Changes to a nanobody against a Planctomycetaceae monooxygenase

Target, antibiotic biosynthesis monooxygenase from Planctomycetaceae: MIYVNVLLTVREAADVPEIRQLLQKQGELSRAEPGCLRFEVYQSKNDSKVFILNEHWESQTALDAHRLAEAYTTIYVPRVLPRVDRVPHPSGLVQ

Starting nanobody, numbered sequentially along the chain: QVQLQESGGGSVQPGGSLTLSCAASGYTFSDYIMGWFRQAPGKENEGVAAISSGDVRTTYADSVKGRFTISRDNAKDTVYLRMNSLKPEDTAIYYCASWPSWDSKENSDYYWGQGTQVTVSS

The two are predicted to dock like this:
């Protein structure tokens, strides 16, 4: 089980509506990928520029495939990442 | 400093071939996924092909499957795109990009090259 929490901060407020739509589509595509156990996108209510990605992957193989898949290569890399500051937090589950 | 430098672009007739190269420096190339992207005038940046760091897994856009081949040489820190059976709709600026297979404090950044022009016309 691989857990990743990603903090994205949109650099320009004017980009927020488009980034929200792109992340919504990225979430839809990612949840359909083999080995994706959870992919949720949250927008902060305190700062609309801030998004959190909560990701659960079955294995490293599934995460490797995700980083080559449609959501990543057609949305995230070319259209989202150039306009955000990204801070990933690979995580362990605390129970 | 990280650099990605594309080369090998140019003009060819329809049906022709080109091989693009992207030389990387300033980071641990073998830990990163490499991809090729393209942007035609008036269009969004489009993923063309990507190759994994460790498993030699590849992915291709439907529009280029069977015609394009991505490969990498980790000893030379270089990724290639062999383009066969080129069509006018393949005309674009081609960019290489690099992103990590997993995230760490040292391996979380994304890198882009400056681009190389490919023109397919009679």
């Amino acid at each position: 089980m691989i857990y990743v929490n990603v903090l994205l901060t949109v650099r320009e407020a004017a980009d927020v509506p488009e980034i929200r739509q792109l992340l919504q589509k990225q979430g839809e595509l990612s949840r359909a990928e083999p080995g994706c156990l959870r992919f949720e996108v949250y927008q902060s209510k305190n700062d609309s520029k801030v998004f959190i990605l909560n990701e659960h992957w079955e294995s490293q193989t599934a995460l490797d495939a995700h980083r080559l898949a449609e959501a990543y290569t057609t949305i995230y890399v070319p259209r989202v990442l150039p306009r955000v500051d990204r801070v990933p937090h690979p995580s362990g589950l605390v129970q | 400093q990280v650099q990605l430098q594309e080369s090998g672009g140019g003009s060819v007739q329809p049906g022709g071939s080109l091989t693009l190269s992207c030389a990387a420096s300033g980071y641990t190339f073998s830990d990163y996924i490499m991809g090729w992207f393209r942007q035609a005038p008036g269009k969004e940046n489009e993923g063309v092909a990507a190759i994994s760091s460790g498993d030699v897994r590849t992915t291709y856009a439907d529009s280029v499957k069977g015609r394009f081949t991505i490969s990498r040489d980790n000893a030379k820190d270089t990724v290639y795109l062999r383009m066969n059976s080129l069509k006018p709709e393949d005309t674009a600026i081609y960019y290489c990009a690099s992103w990590p297979s997993w995230d760490s404090k040292e391996n979380s950044d994304y890198y882009w090259g400056q681009g190389t022009q490919v023109t397919v016309s009679s």

All structures and binding outcomes here are predictions, with no experimental measurements behind them.

The first mutant is A50->L in CDR2, where alanine grazes target L68 and T73. As long as it carries this change, the binder is predicted to fall far short of the starting design. Leucine makes little contact, and binder E44, W99 and P100 lose interactions, suggesting that the extra bulk shifts the fit. The start remains the current lead.

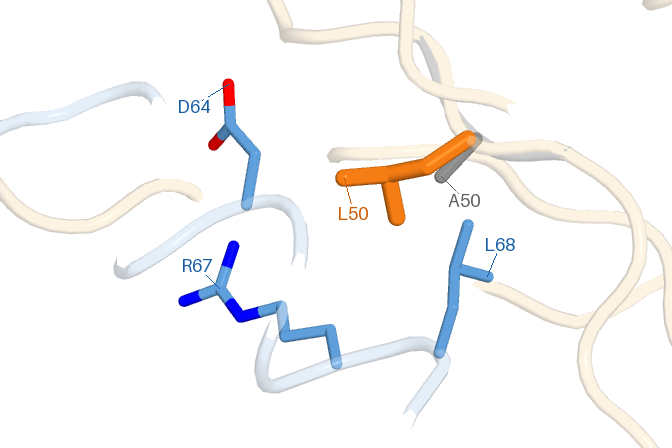
A50->L near target D64, R67 and L68, with the old binder overlaid on the new pose (old side chain gray, new orange, target blue). Throughout, dashed lines are the polar contacts of just the one model drawn; only those that persist from model to model count as bonds in the text.

A50->F/D103->Y alters the same alanine and a CDR3 aspartate that forms salt bridges with target R67 and R86. The predicted outcome is a large loss of binding. Y103 hydrogen-bonds to both arginines but cannot balance their charge. F50 reaches target T73, while binder F37 and W99 lose it. Lost charge pairing, crowding or both could be responsible.

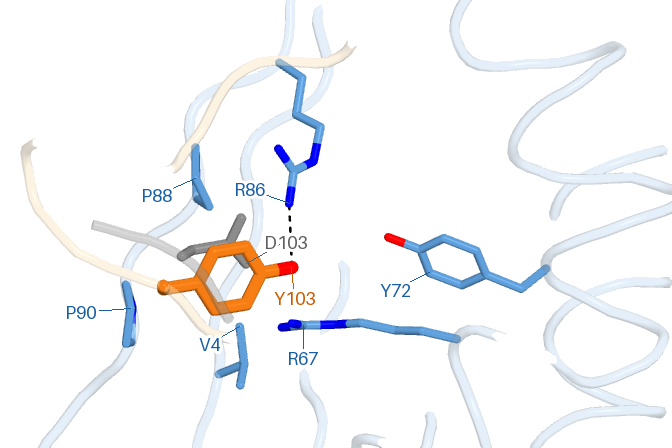
D103->Y among target V4, R67, R86, P88 and P90.

S108->F replaces a CDR3 serine that rests on target P88 and hydrogen-bonds through its backbone to target R86. It leaves predicted binding about unchanged and is not kept. Phenylalanine preserves both interactions, plausibly because a backbone bond asks little of the side chain.

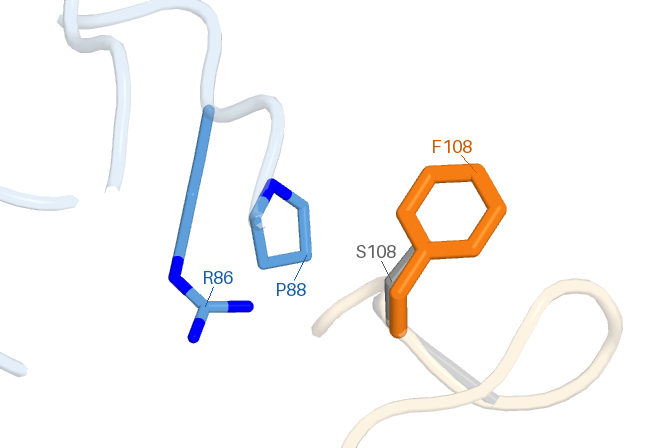
S108->F beside target R86 and P88.

S52->K/R57->V changes two CDR2 residues at target L68, which the serine brushes and the arginine lies against. This mutant is expected to stick less well than the current lead. K52 gains a salt bridge to target D64, but binder F37 and W99 lose contact with target T73, which may outweigh it.

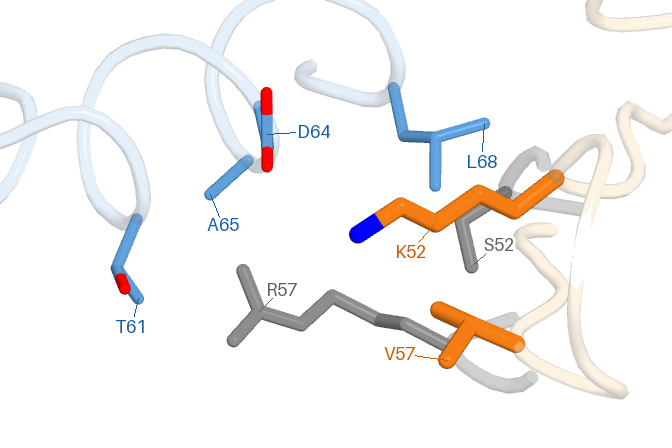
S52->K/R57->V near target D64, A65 and L68.

T59->V/D103->S/Y110->Q alters a CDR2 contact with target L68, the salt-bridging aspartate, and a CDR3 contact with target L81. Put simply, the modelled binder holds less tightly. V59 and Q110 keep their partners, whereas S103 offers only a hydrogen bond to target R67. The missing salt bridges are a likely cause, though the changes are not separated.

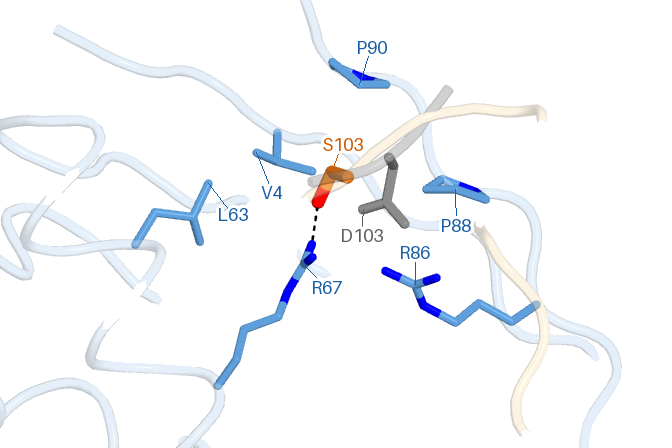
D103->S near target R67, R86 and P88.

I33->D/S52->D/R57->E puts acids at a CDR1 position lying against target R67 and at both CDR2 positions beside target L68. With these included, the binder is predicted to trail the current lead by a wide margin. D52 meets L68, but D33 and E57 hardly reach the target, and no salt bridge forms. Clustered carboxylates are probably costly to strip of water beside a leucine.

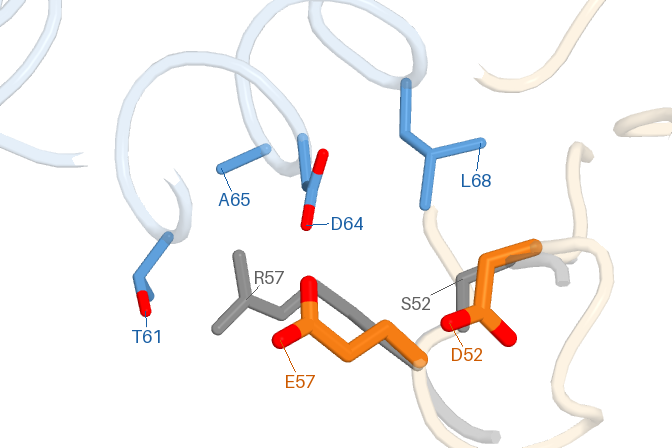
S52->D/R57->E near target D64, A65 and L68.

R57->L changes only the CDR2 arginine lying against target L68. The computed outcome is essentially no change, and the start stays the current lead. Leucine covers target A65 as well as L68, suggesting that a nonpolar surface serves here and the positive charge is dispensable.

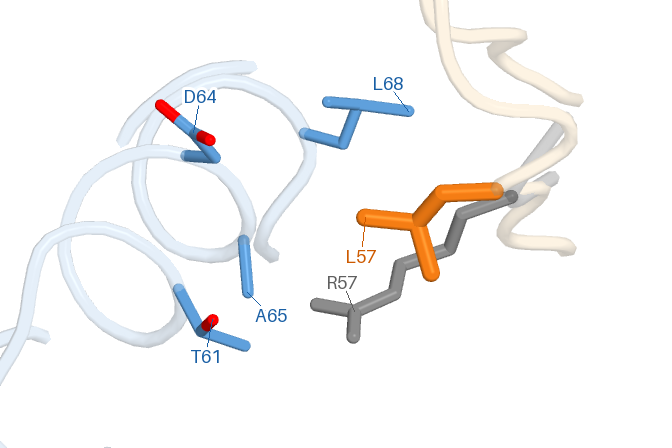
R57->L beside target A65 and L68.

D31->L/S101->T/S108->W changes a CDR1 residue with no lasting target contact, a CDR3 serine skimming target D64 and R67, and the serine on target P88. Together they strengthen predicted binding, and this mutant becomes the current lead. W108 keeps the backbone bond to target R86 and spreads over V87 and P88, while L31 and T101 add no contacts. The broad indole ring may explain the gain, but no mutant isolates it.

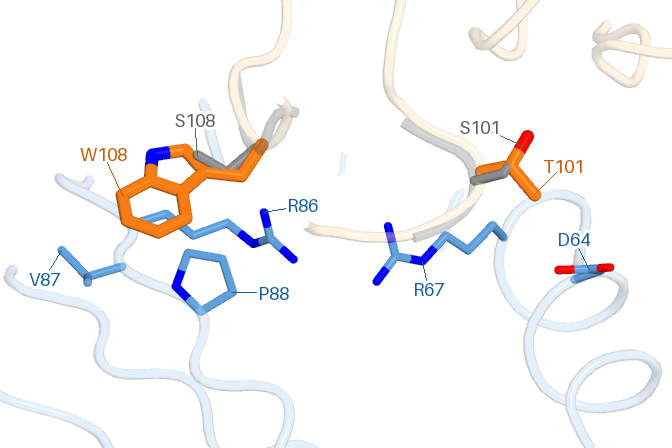
S101->T/S108->W with target D64, R67, R86, V87 and P88.

I51->V/T101->L/Y110->E alters a CDR2 residue grazing target L68, the new threonine near target D64 and R67, and the tyrosine on target L81. The binder bearing them is predicted to stick far worse than the current lead. L101 engages D64 and R67, and contacts grow around L68, but binder P100 and W108 lose their backbone hydrogen bonds. The binder may be settling toward the target helix at the expense of the strand.

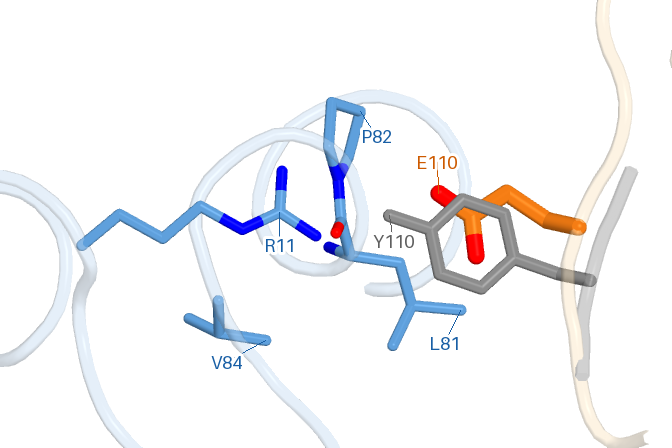
Y110->E near target R11, L81, P82 and V84.

W99->F replaces a CDR3 tryptophan that hydrogen-bonds to the backbone of target R67 and nestles against Y72, T73 and V77. In short, predicted binding becomes much weaker. Phenylalanine retains only Y72. It is smaller and lacks the indole NH, so lost coverage and the lost bond probably both matter.

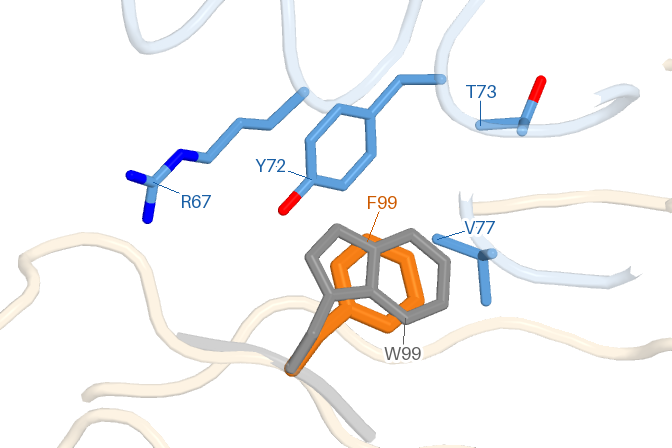
W99->F among target R67, Y72, T73 and V77.

A50->L/W99->Y changes that same tryptophan along with the alanine near target L68 and T73. With this pair present, the binder is expected to underperform the current lead badly. No reliable bound structure emerges, so contacts cannot explain the result. A50->L is already unfavorable alone in the starting design, leaving tyrosine's share unknown.

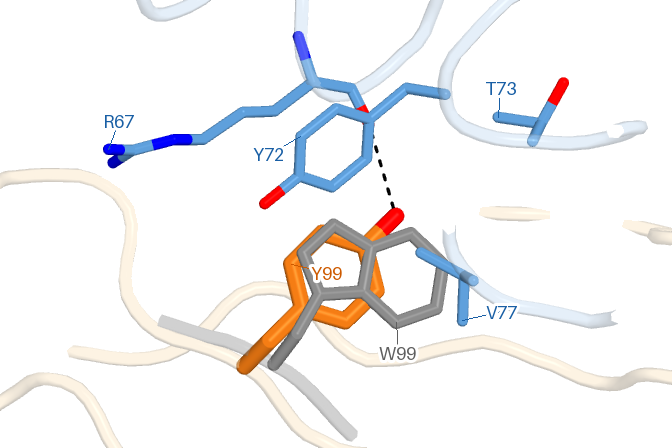
W99->Y with target R67, Y72, T73 and V77.

W102->R replaces a CDR3 tryptophan that only skims target Q60 and R67. The predicted effect on binding is an improvement, and the change joins the current lead. Arginine lies against Q60 and forms a salt bridge with target D64. A flexible, positive side chain seems to suit this polar patch better than an underused ring.

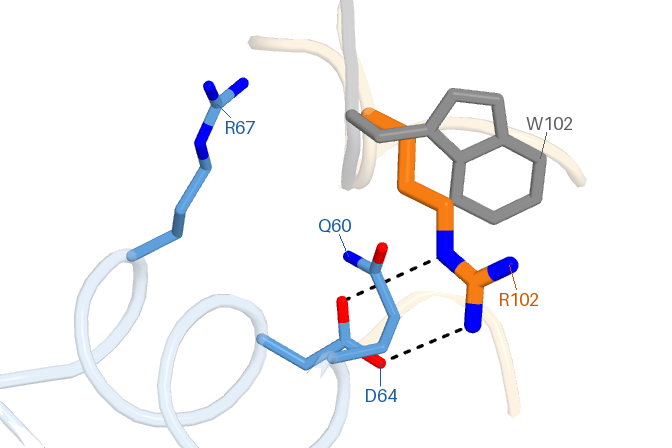
W102->R near target Q60, D64 and R67.

R57->I puts a branched hydrocarbon in place of the arginine on target L68. It leaves modelled binding much as it is and is not adopted here. Isoleucine keeps the L68 contact, and binder N45 gains a hydrogen bond to the backbone of target P78 without evident benefit.

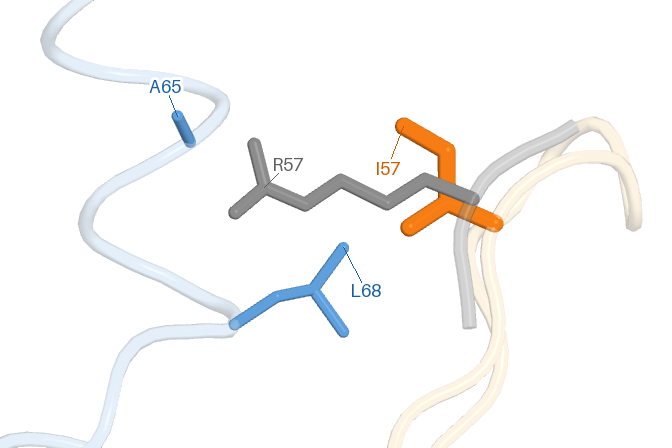
R57->I beside target A65 and L68.

W99->L/T101->D/D103->S changes three CDR3 residues around target R67: the tryptophan bonded to its backbone, the threonine brushing it and the aspartate paired with its charge. This mutant is predicted to hold far less well than the current lead. Its placement is too uncertain to read contacts from, but removing both the indole and the acid at 103 plausibly strips away key anchors.

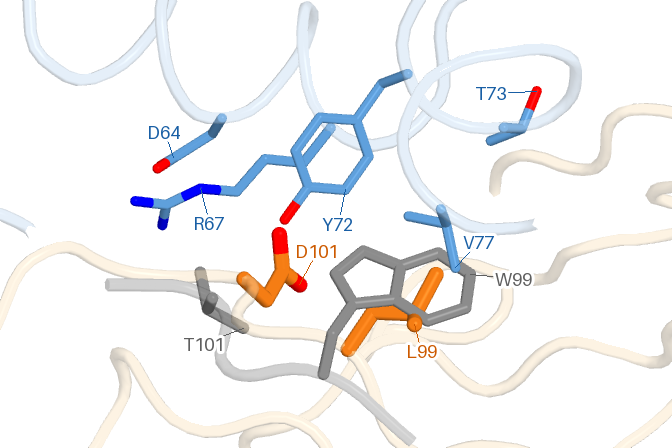
W99->L/T101->D with target D64, R67, Y72 and V77.

Y110->F removes the hydroxyl from a CDR3 tyrosine that, in the current lead, hydrogen-bonds to target Y72 and sits among Y72, V77, L81 and R86. Put simply, the modelled binder sticks about as before, and tyrosine stays. Phenylalanine loses the bond but keeps all the packing, suggesting that the ring does most of the work.

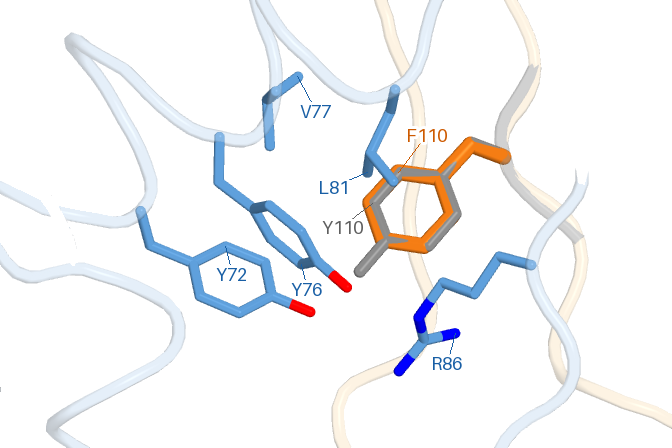
Y110->F among target Y72, V77, L81 and R86.

R57->I/N107->H revisits the arginine on target L68 and changes a CDR3 asparagine with no persistent target contact. With both included, the binder is predicted to outbind the current lead, and both are kept. I57 still rests on L68, H107 finds no stable target partner, and binder W108 loses target V87, so the contacts do not explain the gain. Since R57->I alone is neutral in the same background, N107->H appears to matter, either itself or in combination.

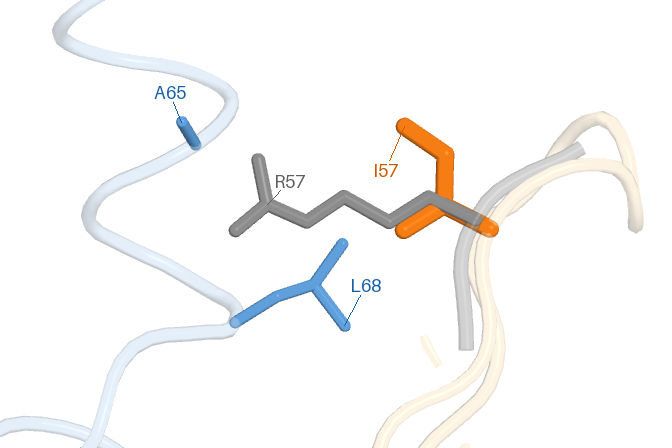
R57->I next to target A65 and L68.

The best design overall carries D31->L/R57->I/S101->T/W102->R/N107->H/S108->W. Its interface is modelled with confidence, and it is predicted to bind far better than the start.

Its sequence: QVQLQESGGGSVQPGGSLTLSCAASGYTFSLYIMGWFRQAPGKENEGVAAISSGDVITTYADSVKGRFTISRDNAKDTVYLRMNSLKPEDTAIYYCASWPTRDSKEHWDYYWGQGTQVTVSS

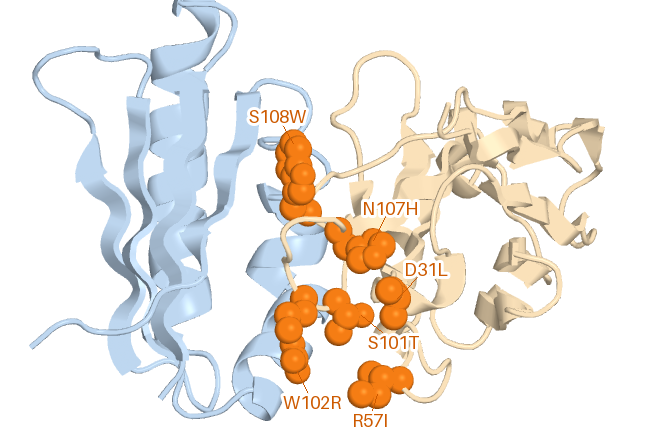
The final complex, with the target pale blue, the binder pale orange and side chains that differ from the start as orange spheres.

The predictions favor a binder whose CDR3 grips target R67 and its surroundings. Binder position 99 needs tryptophan, apparently for both its breadth and its hydrogen bond, and aspartate at 103 pairs with target R67 and R86. Every mutant lacking either has weaker predicted binding, although D103 is never changed alone. The backbone bonds from binder P100 and W108 also look worth preserving, as does an aromatic ring at 110, with or without its hydroxyl. Framework residues F37, N45 and W112 cover the target's V77 and P78 patch, and binder E44 pairs with target R79, though none of these is varied.

Around this core, the models favor arginine at binder 102, facing target Q60 and D64, although its salt bridge does not persist in the final structure. Tryptophan at 108 and histidine at 107 belong to favorable combinations. Position 57 accepts arginine, leucine or isoleucine against target L68. The predictions argue against bulky residues at binder 50, smaller ones at 99, a cluster of acids at 33, 52 and 57, and new contacts gained at the cost of the existing CDR3 anchors.